# Recognition of a Lactococcus DNA 3'-5' helicase by a minibinder

The target is a DNA 3'-5' helicase from Lactococcus, possibly a single domain of it.

Target sequence: MSDLNQKAKLILEGIIEARSFQNVENLARFLHGSKSKKIIQHQLNLSASYGRLLSEDISYKETLNLIQQLIKADLIYENHFSNLTVLSVSKTGLDFLYGLKPYIKIKEGSEEKVKKDSNLMLELRNYRTFKAKELDRPPYMIFDNKVLSQLDSIRPKTKEAFLKINGIGPSKWEAFGQDILDMIIREGTYAGAGLDTGV

Starting binder: MSFMELIKFLKKKAKELDPEVAEFLEKILKETKKIFKEFEKKKKKGEVDDDDEKQFERFEAVLLNMLIFIIREEERQ

Computed backbone of the complex, before any changes:
């Protein structure tokens, strides 16, 4: 999978966090930590998505290009009311955001070198981001990167296997363990379905 | 849930959470209500075409995104 899928998820999360009333320009400014009156007035500067693409070292121009590519790919709808433009995450975008589509292909101008993450790694990163926001904690406090790498490589299917991972204890199991096992089993169904479906 | 029921639910919940979200939602719902009503009329007559369905999906997405936001905000409380 690619960094494009991670960037796309961050943008789609930003639309939800910005309450769907941002146009393209305002969404990009929000993701880059603008201190505009509108953002502060709506308390958007308190969102976990506020400034998030800036913190990932993604340029403002790249952010604008990615938003336009997501619109072209129908992951974002640009809704034109009378004199109001509103962004929304399409059904396809929601399926991707919540892990029903393991990746997207976004056509970026010229050459793009894509780091190959597994479908599971992408799902694990998305889950971590979602839970970090839900619990109002930094993502590393949900799972650090070493734990994610171990989950992707080991792919535990039982509670015992999950708890053997370095950096995971009973607290992590109670909070996240079943969600992770379900995700791994679901990904195994996709990846191994031709071998294991019994046809 | 019908779209009119979803609209009614969103208006009620927005008033409880954030007055500015409620005001924004009122504007959007006022404009989308006519589109949804026209879509329902065409559906009953069997006159819905692909363009009608695409327009419906675009406006439905706005409401679903707001629903997701509201549910997440209620879970935080």
């Amino acid at each position: 999978m690619s960094d494009l899928n991670q960037k796309a998820k961050l943008i789609l999360e930003g639309i939800i966090e910005a309450r769907s009333f941002q146009n393209v320009e305002n969404l990009a400014r929000f993701l880059h930590g603008s201190k505009s009156k509108k953002i502060i007035q709506h308390q958007l500067n308190l969102s976990a998505s506020y400034g998030r693409l800036l913190s990932e070292d993604i340029s403002y121009k790249e952010t604008l290009n990615l938003i336009q590519q997501l619109i072209k790919a129908d992951l974002i709808y640009e809704n034109h009311f009378s004199n109001l433009t509103v962004l929304s995450v399409s059904k396809t975008g929601l399926d991707f955001l919540y892990g029903l589509k393991p990746y997207i292909k976004i056509k970026e101008g010229s050459e793009e070198k894509v780091k190959k993450d597994s479908n599971l790694m992408l799902e694990l990163r998305n889950y971590r981001t979602f839970k970090a926001k839900e619990l109002d904690r930094p993502p590393y406090m949900i799972f650090d990167n070493k734990v994610l790498s171990q989950l992707d490589s080991i792919r535990p299917k039982t509670k015992e296997a999950f708890l053997k991972i370095n950096g995971i204890g009973p607290s992590k199991w109670e909070a996240f363990g079943q969600d992770i096992l379900d995700m791994i089993i679901r990904e195994g169904t996709y990846a191994g379905a031709g071998l294991d479906t019994g046809v | 849930m019908s779209f009119m029921e979803l609209i009614k639910f969103l208006k009620k919940k927005a008033k409880e959470l954030d007055p500015e979200v409620a005001e924004f939602l009122e504007k959007i719902l006022k404009e989308t209500k006519k589109i949804f009503k026209e879509f329902e009329k065409k559906k009953k007559k069997g006159e819905v075409d692909d363009d009608d369905e695409k327009q419906f999906e675009r406006f439905e997405a706005v409401l679903l995104n707001m629903l997701i936001f509201i549910i997440r905000e209620e879970e935080r409380q």

Every structure and outcome here comes from computation, not from an assay.

## 1. Design E31M/A61S/V62I

Bearing E31M/A61S/V62I, the binder is predicted to bind about as strongly as the starting design, the first reference. Met31 in helix 2 still packs against target Phe81 but forfeits glutamate's hydrogen bonds to Ser82. In helix 3, Ser61 gains a hydrogen bond to target Ser88, and Ile62 extends its reach from Asn79 to Phe81 and Val86. The pose shifts, and gains and losses may cancel. The reference stands.

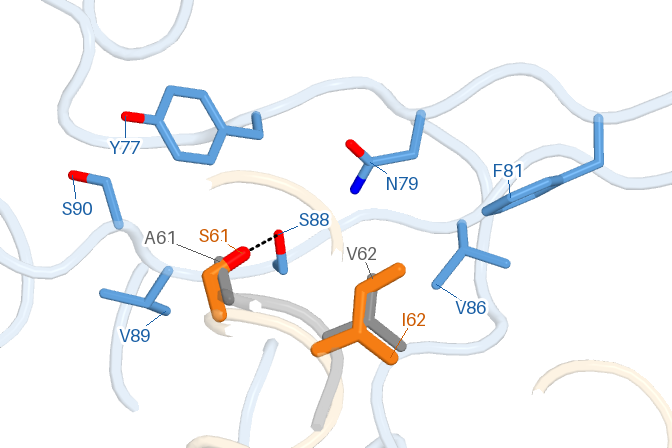
A61S and V62I near target Tyr77, Asn79, Phe81 and Ser88, with the old binder overlaid on the new pose (old side chains gray, new orange, target blue). In every panel, a dashed line is a polar contact in that particular model; only those that persist from model to model count as bonds in the text.

## 2. Design F59Y

If F59Y is made, predicted binding is comparable, and the reference stays. Either ring at this helix 3 position rests on target Phe81, so the added hydroxyl apparently offers little. Binder Val62 gains contact with Phe81, while polar links to target Arg19 and Ser20 lapse.

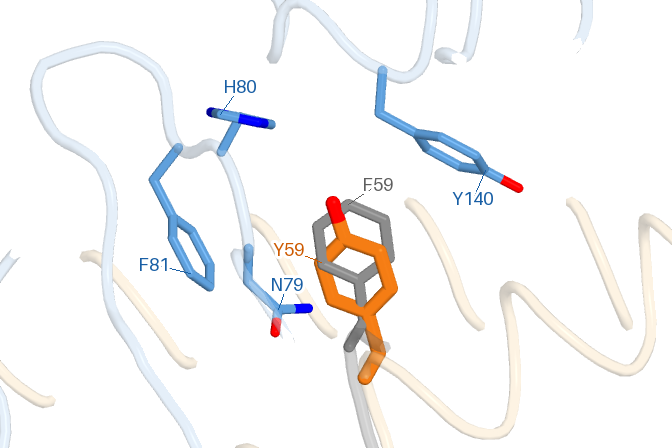
F59Y near target Asn79, His80, Phe81 and Tyr140, with the old binder overlaid on the new pose.

## 3. Design E20R

The modeled complex suggests that E20R leaves binding essentially unchanged, and it is not kept. In helix 2, Glu20 hydrogen-bonds to target His42; Arg20 bonds to the Gln41 backbone instead, lying against both residues. Tolerance of this reversal suggests that the site needs no particular charge.

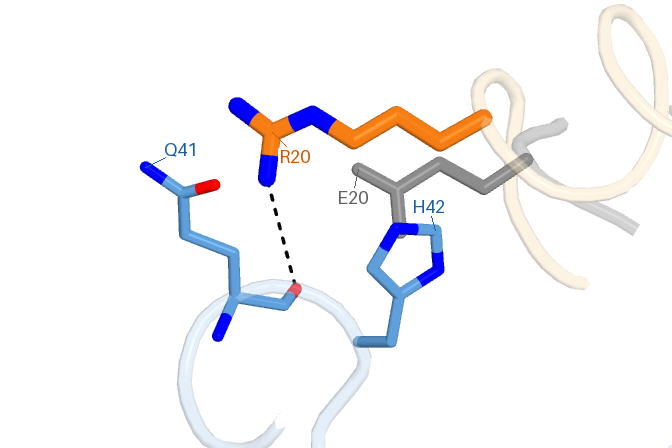
E20R beside target Gln41 and His42.

## 4. Design E20L/K54S/N65Y

Applied to the reference, E20L/K54S/N65Y is predicted to disfavor binding strongly and is dropped. The model cannot place this binder reliably, so its contacts are unknown. In the reference, Lys54 has no lasting partner, whereas Asn65 in helix 3 nestles against target Ile16, Ser88 and Val89, hydrogen-bonding to Ser20 and the Val89 backbone. Tyrosine may be too bulky there, although the mutations cannot be separated.

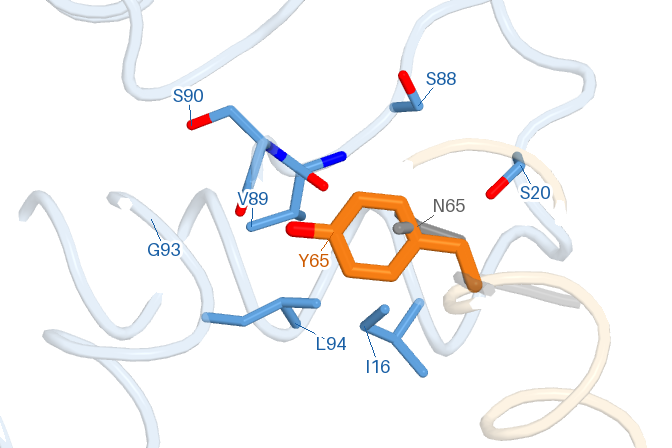
N65Y overlaid on the earlier design's pose, near target Ile16, Ser20, Ser88 and Val89.

## 5. Design I28V/E31H/N65M

In the I28V/E31H/N65M variant, the binder's predicted hold is far weaker, and the reference remains. Val28 and His31 still meet target Phe81, but the hydrogen bonds to Ser82 disappear. Met65 retains only packing against target Ser88, and the pose shifts. Design 1 also gave up the Ser82 bonds with no net penalty, which casts suspicion on the loss of Asn65.

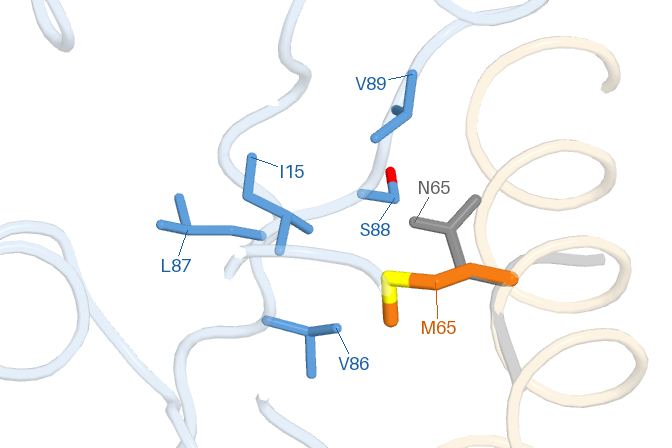
N65M near target Val86, Ser88 and Val89, with the old binder overlaid on the new pose.

## 6. Design F59L/M66I

Bearing F59L/M66I, the binder is predicted to bind more strongly and becomes the reference. Leu59 only grazes target Phe81, and Ile66 loses methionine's faint contact with Arg19. The binder resettles, with Ile28 moving from Phe81 to target Val86 and Ile35 arriving at Phe81. The smaller side chain at 59 may permit this fit, but neither mutation is tested alone.

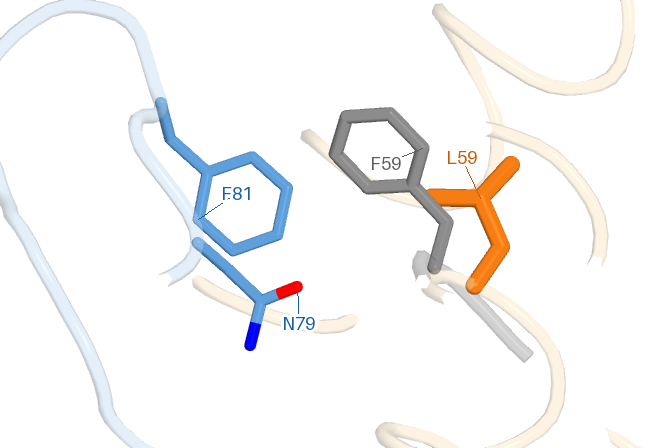
F59L beside target Asn79 and Phe81.

## 7. Design I28E/E31R

If I28E/E31R is made, binding is likely to be poorer, so the reference stands. Ile28 packs against target Val86, whereas Glu28 merely brushes it and its neighbors. Arg31 leaves target Phe81 and the Ser82 hydrogen bond for Leu84. Placing charge against a largely nonpolar patch plausibly contributes to the decline.

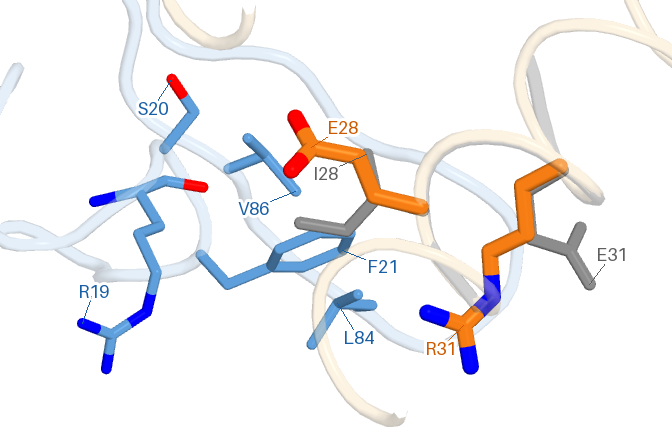
I28E and E31R near target Phe21, Leu84 and Val86, with the old binder overlaid on the new pose.

## 8. Design L59V/A61V/N65E

The modeled complex suggests that L59V/A61V/N65E loosens binding greatly, and it is set aside. No dependable pose emerges. Valine is a poorer helix former than leucine or alanine, and at 61 it might crowd target Tyr77. Glutamate at 65 lacks the amide with which asparagine can donate a hydrogen bond to the target backbone. Any of these could contribute.

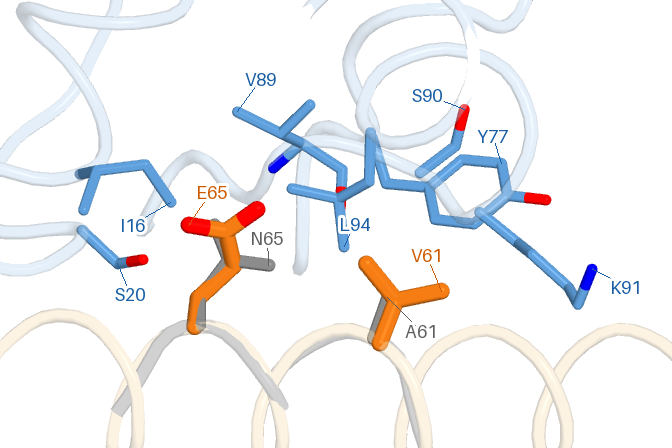
N65E and A61V overlaid on the earlier design's pose, near target Ile16, Tyr77 and Val89.

## 9. Design R58I/V62M/N65G

Applied to the reference, R58I/V62M/N65G is expected to disfavor binding sharply and is not kept. Ile58 stays on target Tyr77 but loses the hydrogen bond to the Glu78 backbone, while Met62 adds contact with Phe81. Gly65, lacking a side chain, gives up the packing on target Ile16, Ser88 and Val89 and the Val89 hydrogen bond. Again, a large decline accompanies the removal of Asn65.

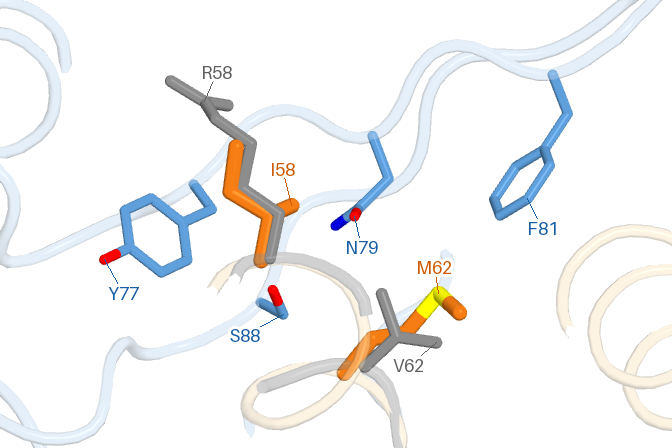
R58I and V62M near target Tyr77, Asn79 and Phe81, with the old binder overlaid on the new pose.

## 10. Design F24Q

In the F24Q variant, the computed hold is stronger, making this the new reference. Phe24 in helix 2 packs only against target Phe21. Gln24 keeps that contact, reaches His42 and Arg19, and hydrogen-bonds to the latter. A flexible amide seems to suit this mixed aromatic and polar surface better than a nonpolar ring.

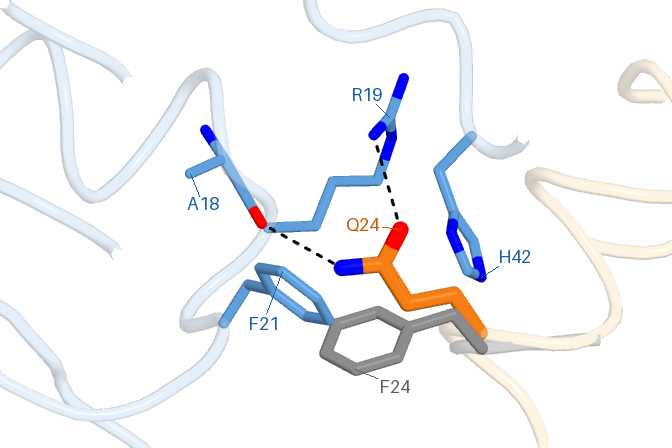
F24Q near target Arg19, Phe21 and His42, with the old binder overlaid on the new pose.

## 11. Design D18S/V62I

Bearing D18S/V62I, the binder has roughly unchanged predicted affinity, and the reference stays. Shortening loop residue Asp18 to serine removes a hydrogen bond to target Gln43. Ile62 turns valine's glancing contacts into packing against target Asn79 and Phe81, while binder Glu31 loses its bond to Ser82. As in design 1, the extra packing brings no net advantage.

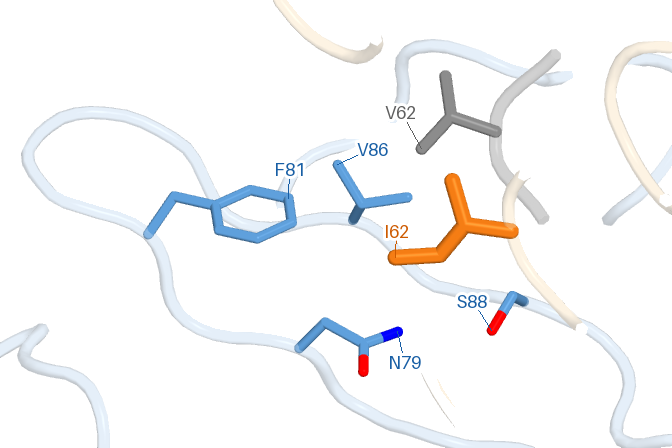
V62I beside target Asn79, Phe81, Val86 and Ser88.

## 12. Design L25N

If L25N is made, binding is likely to be poorer, and the mutation is dropped. Leu25 in helix 2 lies against target Arg19, whose side chain has a nonpolar stem. The shorter, polar asparagine finds no lasting partner, suggesting that this position serves through hydrophobic packing.

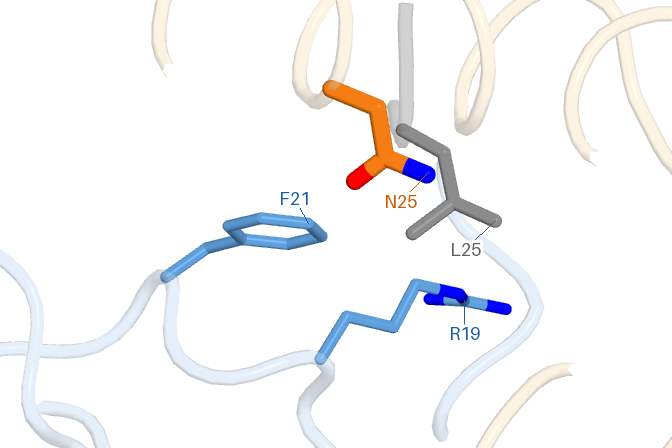
L25N near target Arg19 and Phe21.

## 13. Design K34G/D51N/L59Y

The modeled complex suggests that K34G/D51N/L59Y loosens binding, so the reference remains. Gly34 loses a faint contact with target Ser82 and may destabilize helix 2. Asn51 trades a salt bridge with target Lys172 for a hydrogen bond to Asp144. Tyr59 meets target Phe81 and Tyr140, and the pose shifts, taking binder Ile35 off Phe81. This partly reverses the rearrangement in design 6, although no single cause is isolated.

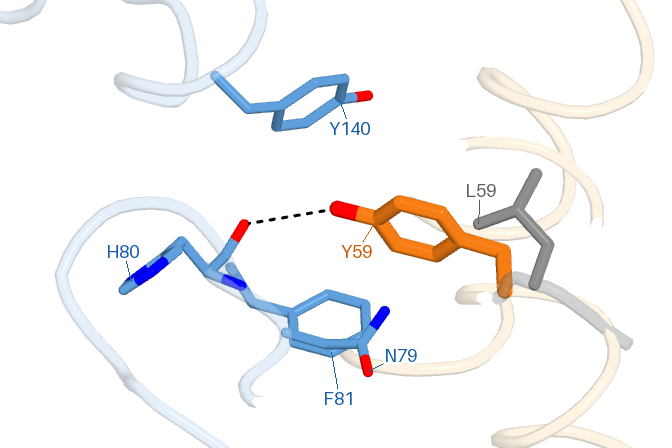
L59Y near target Phe81 and Tyr140, with the old binder overlaid on the new pose.

## 14. Design K45A

Applied to the reference, K45A is predicted to be about neutral and is not adopted. Neither side chain at this helix 2 position engages the target steadily, which probably explains the indifference.

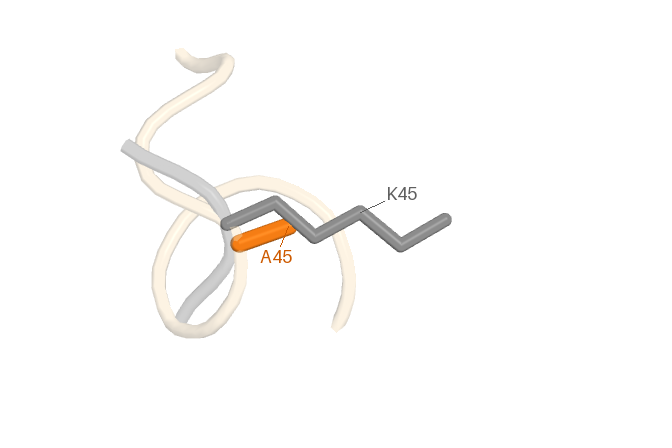
K45A, with no target residue close enough to draw.

## 15. Design E20V/I35E/R58K

In the E20V/I35E/R58K variant, the predicted hold is stronger, and it becomes the reference. Val20 packs against target His42 and Gln43, where glutamate only skimmed Gln41 and His42. Glu35 preserves isoleucine's contact with target Phe81. Lys58 leaves target Tyr140, stays on Tyr77 and makes a backbone hydrogen bond with Asn79. Nearby, binder Lys54 gains a salt bridge to Asp74, and Gln55 bonds to Asn79. This polar network may help, but credit belongs to the mutations jointly.

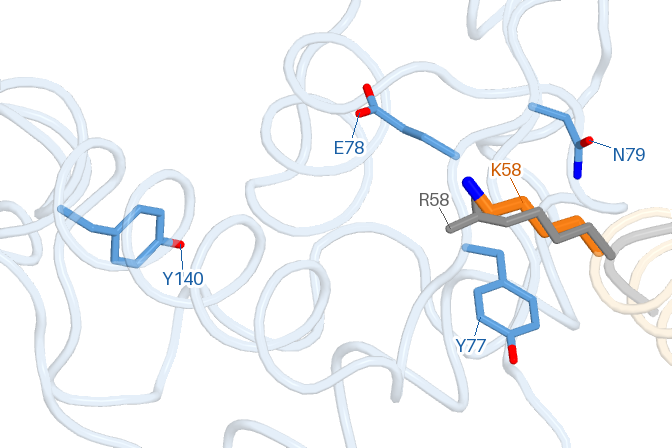
R58K beside target Tyr77, Glu78, Asn79 and Tyr140.

## 16. Design F69W

Bearing F69W, the binder is predicted to bind with similar strength, and the reference stands. The larger ring in helix 3 extends contact from target Arg19 to Ile16 and Glu17, while binder Val20 loses Gln43. Broader coverage here yields no clear benefit.

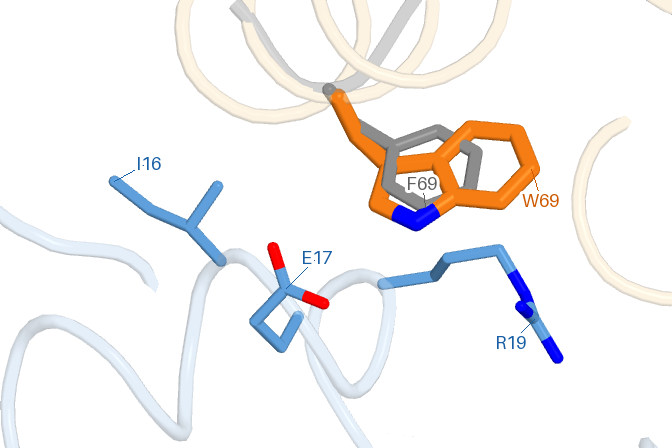
F69W beside target Ile16, Glu17 and Arg19.

## What the predictions favor

The best design is design 15, carrying E20V/F24Q/I35E/R58K/F59L/M66I. It is predicted to bind far better than the start, with a confidently modeled interface.

Final binder: MSFMELIKFLKKKAKELDPVVAEQLEKILKETKKEFKEFEKKKKKGEVDDDDEKQFEKLEAVLLNILIFIIREEERQ

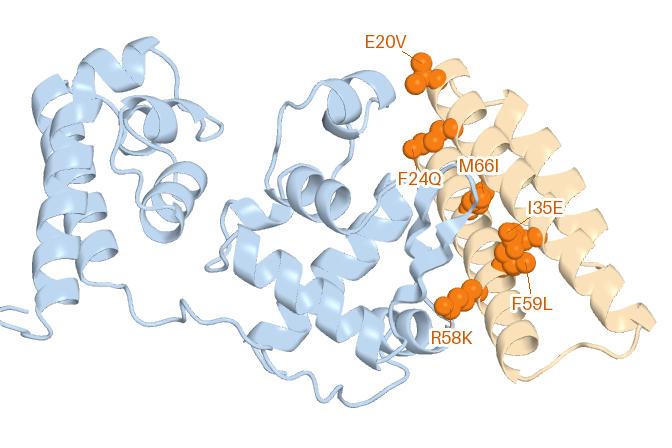
The final complex, with the target pale blue, the binder pale orange and side chains that differ from the start as orange spheres.

On binder helix 2, the predictions favor glutamine at 24 and hydrophobic leucine at 25, both against target Arg19, and each is supported by a single mutation. Combined mutations point to nonpolar Ile28 against target Phe21 and Val86, and to Val20 against His42 and Gln43. Binder Glu31 and Glu35 lie on target Phe81, with Glu31 also bonding to Ser82.

On helix 3, they favor small, polar Asn65 against the target's Val89 backbone. Every design replacing it fares far worse, though always with other mutations present. Leucine at 59 and lysine at 58 belong to favorable combinations, facing target Phe81 and Tyr77. Basic side chains meet the target's acids: binder Lys54 pairs with Asp74, and the untested Arg72 and Arg76 pair with Glu17, with Arg72 also reaching Glu13.

The predictions argue against replacing Asn65, putting asparagine at 25, or combining glutamate at 28 with arginine at 31. Extra bulk at 62 or 69 adds contacts without an evident gain in predicted binding.